The target is a bacterial flavodoxin.

Target sequence: MKILLIYSSKTGNTKKVAEGIYKILPEGSVLAPVEDNVNPEEFDLIIIGFWVDKGIADEKARKYMKNIKGKKIGLFGTLGAYPDSEHAKKSMRRTKEIVEYENEIVGEFLCQGKIDSKLTKNFEKLPPNHPHAMTEETRKRHEEASKHPNEDDIEKAQSVFKDLIYSL

Starting nanobody (VHH) sequence, with both chains numbered sequentially: EVQLVESGGGLVQAGGSLRLSCAASGFDVEFLGMGWYRQAPGKQRVVVASIGPSGRTKYPDSVKGRFTISRDNAKNTVYLQMNSLKPEDTAVYYCAKYVLRRNKASHWGQGTQVTVSS

The two are predicted to dock like this:
Amino acid sequence: MKILLIYSSKTGNTKKVAEGIYKILPEGSVLAPVEDNVNPEEFDLIIIGFWVDKGIADEKARKYMKNIKGKKIGLFGTLGAYPDSEHAKKSMRRTKEIVEYENEIVGEFLCQGKIDSKLTKNFEKLPPNHPHAMTEETRKRHEEASKHPNEDDIEKAQSVFKDLIYSL
Amino acid sequence: EVQLVESGGGLVQAGGSLRLSCAASGFDVEFLGMGWYRQAPGKQRVVVASIGPSGRTKYPDSVKGRFTISRDNAKNTVYLQMNSLKPEDTAVYYCAKYVLRRNKASHWGQGTQVTVSS
């Protein structure tokens, strides 16, 4: 089974998880960023990493995903929101919809990732009634997200994809 | 909120052509499976065209070569070009968005009537 692990990462969160998953993949598996435009046709399983941007996989990940057909797909993502939140669940559901029409989704994983400090600083400047204005609740979420991805997140991701590969 | 609005239906003579349009909102047609279904009086809805995120299209034999599905991502619109129309193509035509399972629609438009006279 030929496996491609391909990822889109902005600030390194998704790359860190991708590198962790790669460690448990069979010898001969390929790790690449989406920018390398690796041809998916040569692979049987494509594991795709994204970060959540506006409630769905980031644009670079989406552009890569749309052209894959006839493959088994594993998905993993990073986001600032808690992974069990409604936002996280909706984001993964919307992302699945991109690939599920032409492919078979065989596994998924989400974890928090550190929110870009530049973005946090910009939100601090917004008026209090703005939809993105920082509140005590959002400050707590940004603080918690700053601890991720951590070793526990990576171990959970490894467990998901190890079990998935064994069952294929 | 997902919305699908069909237009372009009407009355046409056998052998004629029509182009149906489906304006979509609440999602990007570029990244999803989309389709056209029709429902003739007293019958179930059946698929007559589908297009995947990759742009790959599929048609049942009854319309293959006569119908063409396409999309304009900038306008977020899906089209059905229907040529060489036959009286048996008379139906209400529905635009659909797919989820999870291949050819399983999650959302439908209100439909547009196509009537082909002999």

All structures and binding outcomes here are computed, and only experiments could confirm them.

## Variant 1: position 103

The swap is N to Y at position 103, in the binder's CDR3, where the asparagine only grazes target Y101. It is predicted to be neutral, and the starting sequence remains the working design. The tyrosine makes no consistent contact with the target, which probably explains why the added ring brings no gain.

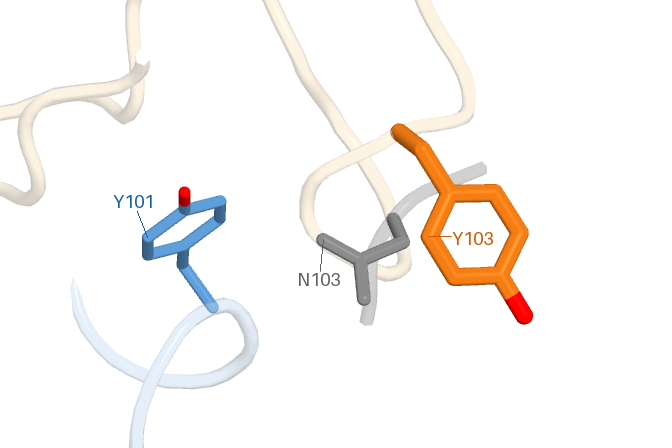
N to Y at position 103 beside target Y101, with the old side chain in gray, the new one in orange and the target in blue. In every panel, a dashed line is a polar contact in that particular model; the discussion ignores those that don't recur across predictions.

## Variant 2: position 100

Also in CDR3, L to G at position 100 removes a side chain from a residue in marginal contact with target E100. The variant ranks higher and becomes the working design. Binder G100 forms a backbone hydrogen bond to target E100. Glycine can adopt backbone angles that disfavor leucine, so it may let the loop settle into hydrogen-bonding range.

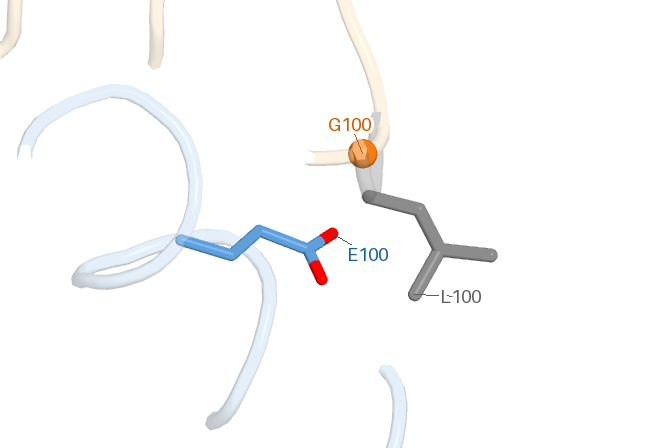
L to G at binder position 100, with target E100.

## Variant 3: position 30

In CDR1, E to D at position 30 shortens an acid that lies against target K66 and forms a salt bridge with it. Computed binding goes down, so the glutamate stays. The aspartate retains both interactions, and binder P53 even gains a backbone hydrogen bond to target K66. The contacts do not explain the decline.

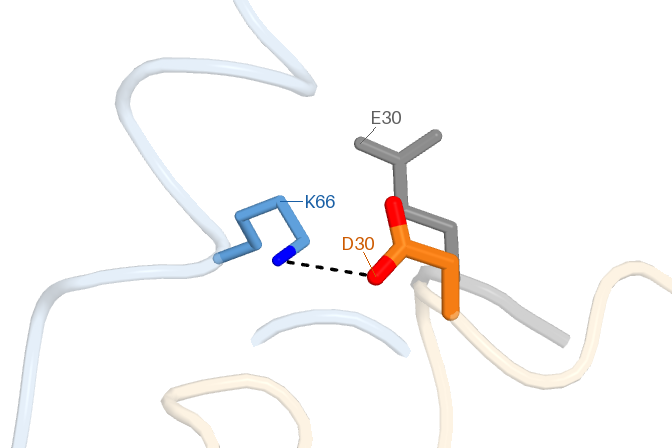
E to D at position 30, next to target K66.

## Variant 4: positions 53 and 103

This variant pairs P to K at position 53, in CDR2, with N to Y at position 103. The proline rests against target K66, Y101 and E102, and in the working design the asparagine also leans on target Y101. Predicted binding is far weaker, and neither swap is kept.

No reliable bound arrangement emerges. The lysine is the likelier cause, since it brings a long, positive side chain near target K66 and the tyrosine alone is neutral in the starting design, but it is not tested separately.

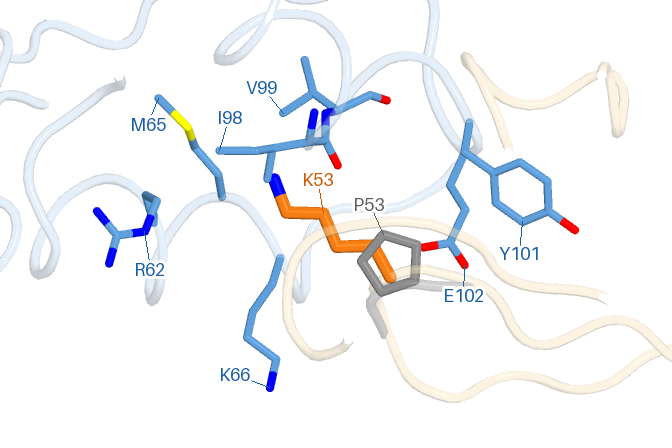
P to K at position 53, overlaid on the working design's pose near target K66, I98, Y101 and E102.

## Variant 5: positions 33 and 53

Here G to V at position 33, in CDR1, accompanies P to E at position 53. The glycine just brushes target Y101, while the proline sits against target K66, Y101 and E102. The pair ranks far lower and is dropped. The complex cannot be modelled with confidence. Valine could crowd target Y101 and glutamate could repel target E102, but this variant does not separate the two effects.

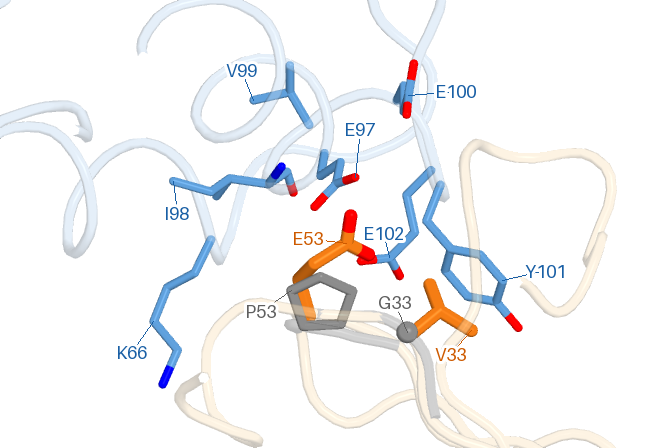
G to V at position 33 and P to E at position 53, superimposed on the working design's pose with target K66, Y101 and E102.

## Variant 6: position 33

G to V at position 33 is now made alone, again replacing the glycine that lightly touches target Y101. The swap is predicted to be strongly deleterious and is not retained. With no dependable pose, new contacts cannot be assigned. Valine by itself is enough for a large loss, perhaps because a side chain that branches next to the backbone is too bulky here.

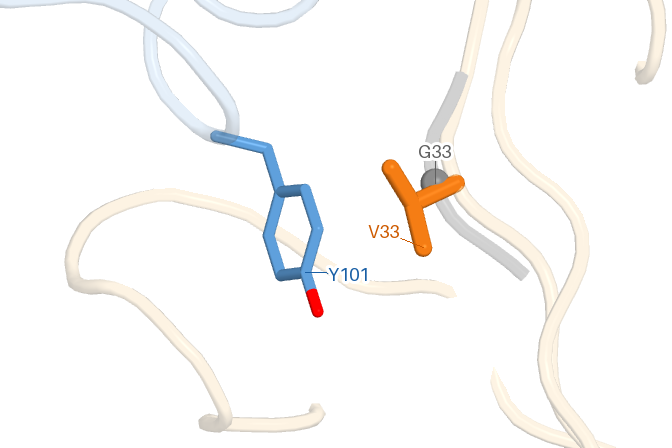
G to V at position 33, with target Y101.

## Variant 7: positions 32 and 100

L to Y at position 32, in CDR1, is combined with G to I at position 100. The leucine lies against target E97, and the glycine provides the backbone hydrogen bond to target E100. Computed binding goes down sharply, leaving the working design unchanged.

The binder has no well-defined placement. Isoleucine may restrict the loop geometry that glycine allows, or tyrosine may fit poorly beside target E97. Either could be responsible.

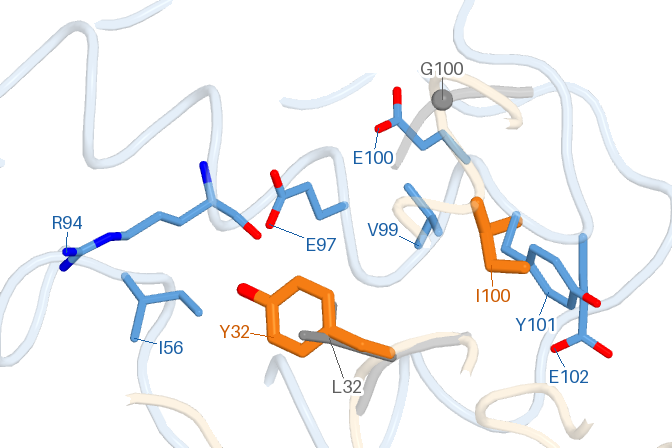
L to Y at position 32 and G to I at position 100, overlaid on the working design's pose near target R94, E97, E100 and Y101.

## Variant 8: position 53

P to Y at position 53 puts an aromatic side chain where proline meets target K66, Y101 and E102. The swap is expected to reduce affinity greatly, and proline stays. No trustworthy pose is obtained. The ring may be too large for the site, or CDR2 may depend on the backbone constraint that proline imposes.

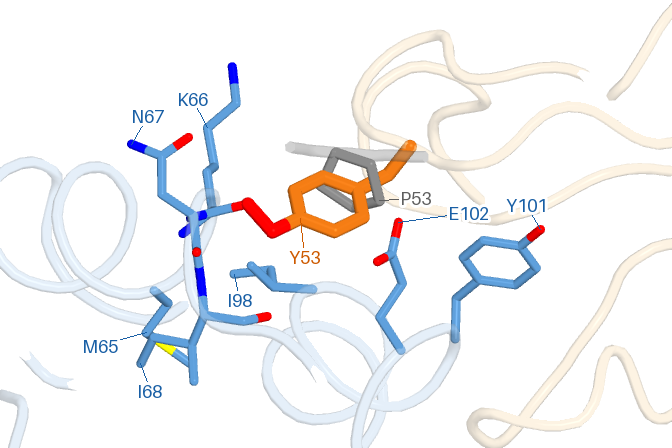
P to Y at position 53, among target K66, I98, Y101 and E102.

## Variant 9: position 53

With P to Q at position 53, a flexible, uncharged amide replaces the same proline beside target K66, Y101 and E102. This variant ranks far lower and is set aside. Its binding mode is uncertain. Since both glutamine and tyrosine fare badly, the likely issue is the loss of proline's compact, rigid shape more than any particular replacement chemistry.

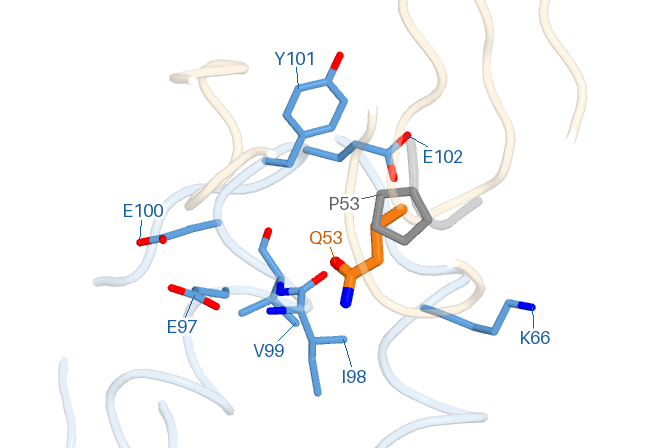
P to Q at position 53, placed on the working design's pose with target K66, I98, Y101 and E102.

## Variant 10: position 98

In CDR3, Y to W at position 98 enlarges the aromatic residue that rests on target Y101. Predicted binding is weaker, so the tyrosine is kept. Tryptophan still lies against target Y101, and the contacts offer no clear explanation. Its fused rings may simply match this surface less well.

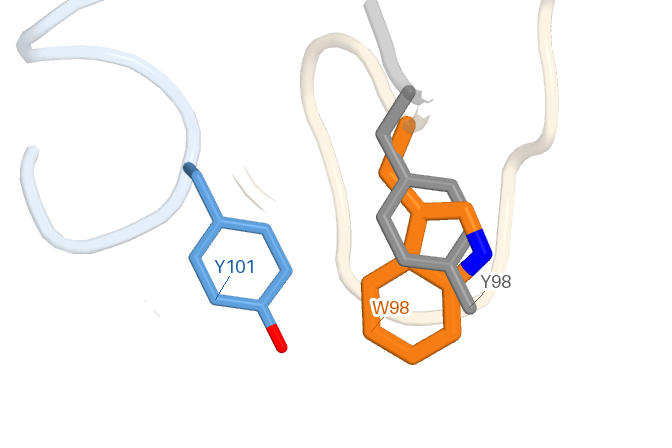
Y to W at binder position 98, against target Y101.

## Variant 11: positions 54 and 97

The swaps are S to D at position 54, in CDR2, and K to E at position 97, in CDR3. The serine hydrogen-bonds backbone to backbone with target K66, touches target K69, and is hydrogen-bonded to target E102. The lysine forms a salt bridge with target E97. Together the swaps are predicted to be highly deleterious, and both are discarded.

No credible pose results. Charge repulsion is a plausible reason, because each swap sets an acid beside a target glutamate, though their separate shares are unknown.

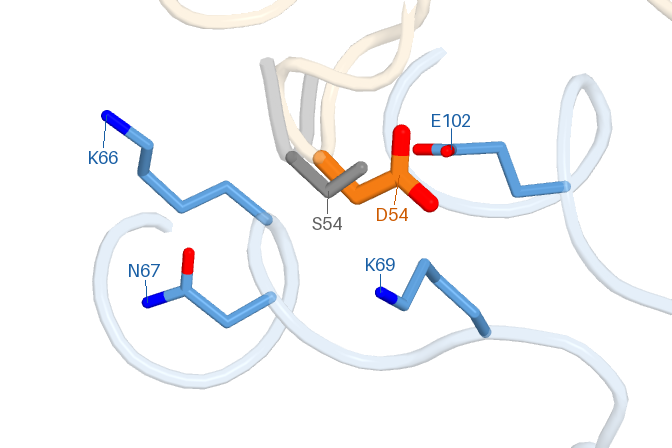
S to D at position 54, overlaid on the working design's pose with target K66, N67, K69 and E102.

## Variant 12: position 31

F to Y at position 31 adds a hydroxyl to the CDR1 ring that nestles among target R62, K63, K66 and I98. The variant ranks about the same, and the working design keeps phenylalanine. Tyrosine loses the contact with target K63 but preserves the others. This suggests that the shared ring does most of the work, lying against isoleucine and the hydrocarbon stems of the basic side chains.

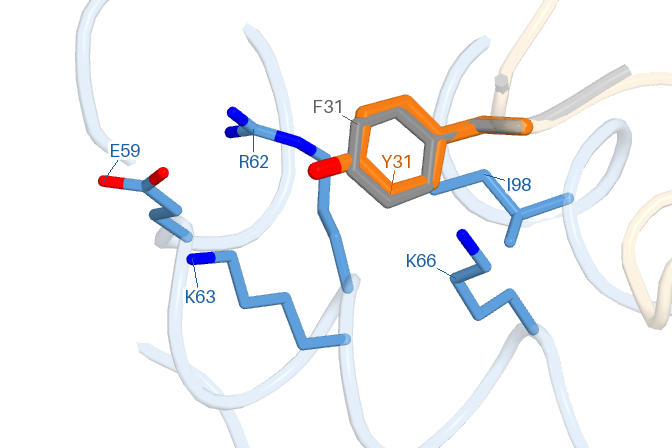
F to Y at position 31, surrounded by target E59, R62, K63, K66 and I98.

## Variant 13: positions 32 and 56

L to N at position 32 comes with R to N at position 56, in CDR2. The leucine rests on target E97, whereas the arginine only skims target E102. Computed binding goes up, and both swaps enter the working design.

Binder N32 has only slight contact with target E97, as does binder N56 with target K69 and E102, so no strong new contact explains the gain. A small polar residue may suit the acidic surface near position 32, or removing arginine may ease repulsion from target K69. Neither swap can be credited alone.

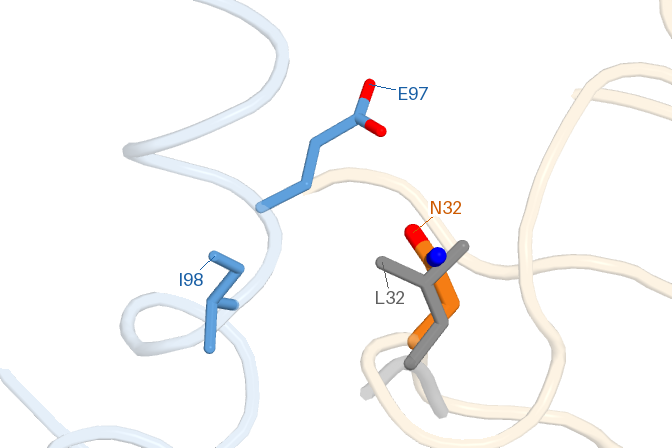
L to N at position 32, near target E97 and I98.

## Variant 14: position 32

N to H at position 32 replaces the new asparagine, which makes glancing contact with target E97. The swap is expected to reduce affinity and is not carried forward. Histidine presses against target E97 and hydrogen-bonds to it, but binder S54 loses its contact with target K69. The larger ring may shift the binder enough that a local gain costs more elsewhere.

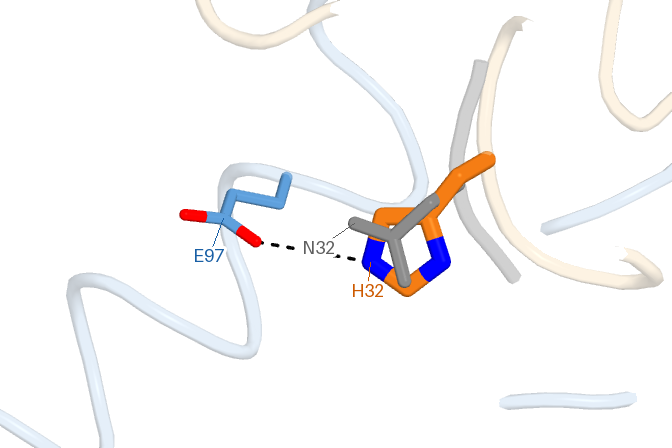
N to H at position 32, with target E97.

## Variant 15: position 33

G to A at position 33 adds a methyl group to the residue that just reaches target Y101. Predicted binding is stronger, and this becomes the working design. Alanine now sits against target Y101, while binder P53 gives up its contacts with target Y101 and E102. A methyl probably fills a small space that accommodates branched valine poorly.

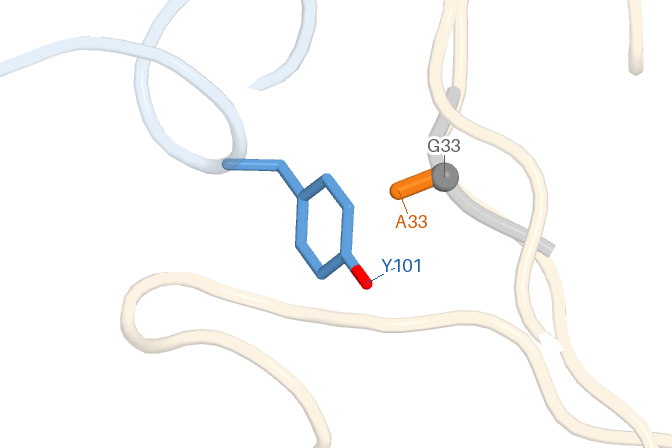
G to A at position 33, beside target Y101.

## Variant 16: position 54

S to G at position 54 strips the side chain from the serine that hydrogen-bonds to target K66 and E102 and lies against target K69. The variant ranks lower, so serine remains. Glycine keeps only the backbone bond with target K66, and binder F31 also loses contact with target I98. The lost bonds to target E102 and a looser loop are likely contributors.

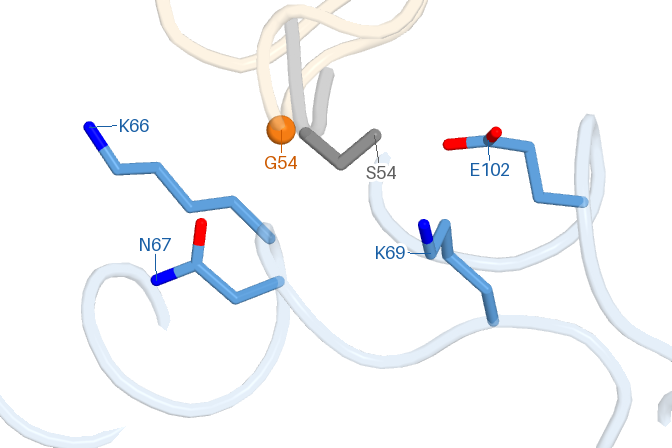
S to G at position 54, with target K66, N67, K69 and E102.

## Variant 17: positions 33 and 53

A to V at position 33 is joined by P to V at position 53. The alanine contacts target Y101, and the proline contacts target K66. Computed binding goes down steeply, and neither swap is adopted.

Binder V33 still meets target Y101, and binder V53 touches target K66 and I98. Elsewhere, binder F31 loses target K63, and binder framework residue R71 is no longer close to the like-charged target K66. Crowding at position 33 or the loss of proline may disturb the fit, in line with earlier variants, but the contacts do not account for so large a drop.

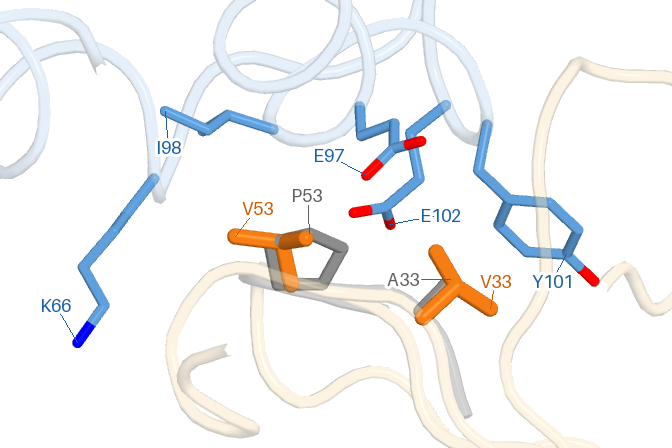
A to V at position 33 and P to V at position 53, with target K66, E97, I98, Y101 and E102.

## The final design and what the predictions favor

The best design overall is variant 15: EVQLVESGGGLVQAGGSLRLSCAASGFDVEFNAMGWYRQAPGKQRVVVASIGPSGNTKYPDSVKGRFTISRDNAKNTVYLQMNSLKPEDTAVYYCAKYVGRRNKASHWGQGTQVTVSS

It carries L to N at position 32, G to A at position 33, R to N at position 56 and L to G at position 100. It ranks far higher than the starting design, and its interface is predicted with confidence.

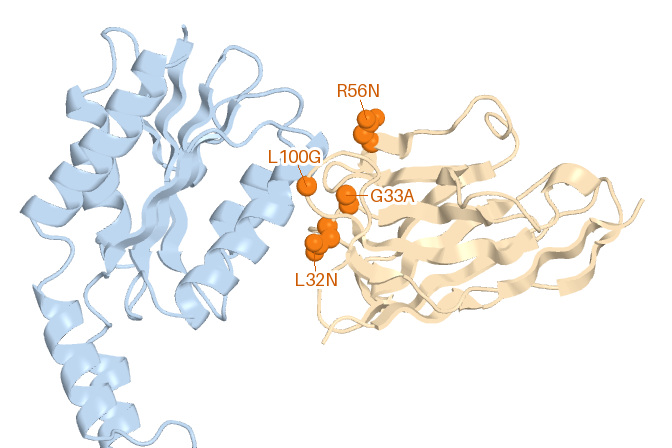
The final complex, with the target in pale blue, the binder in pale orange and the side chains that differ from the start as orange spheres.

The predictions favor a binder that complements both charged regions of this mostly helical site. On the basic side, binder E30 forms salt bridges with target K63 and K66, and glutamate is preferred to aspartate. An aromatic ring at binder position 31, either phenylalanine or tyrosine, covers target R62, K66 and I98. On the acidic side, binder K97 pairs with target E97, and binder G100 makes a backbone hydrogen bond to target E100. Binder S54 links the two regions, bonding to target E102 and to the backbone of target K66.

Around target Y101, size appears to matter most: the predictions prefer alanine at binder position 33 and tyrosine at position 98. They also favor proline at position 53, against target K66, and asparagines at positions 32 and 56, which are supported as a pair.

In the binder, the predictions argue against replacing P53, and against valine at position 33, histidine at 32, glycine at 54 and tryptophan at 98. They also disfavor acids placed together at 54 and 97, and bulky residues placed together at 32 and 100. On this surface, compact residues that fit closely tend to give stronger computed binding than larger ones, even when the larger ones add contacts.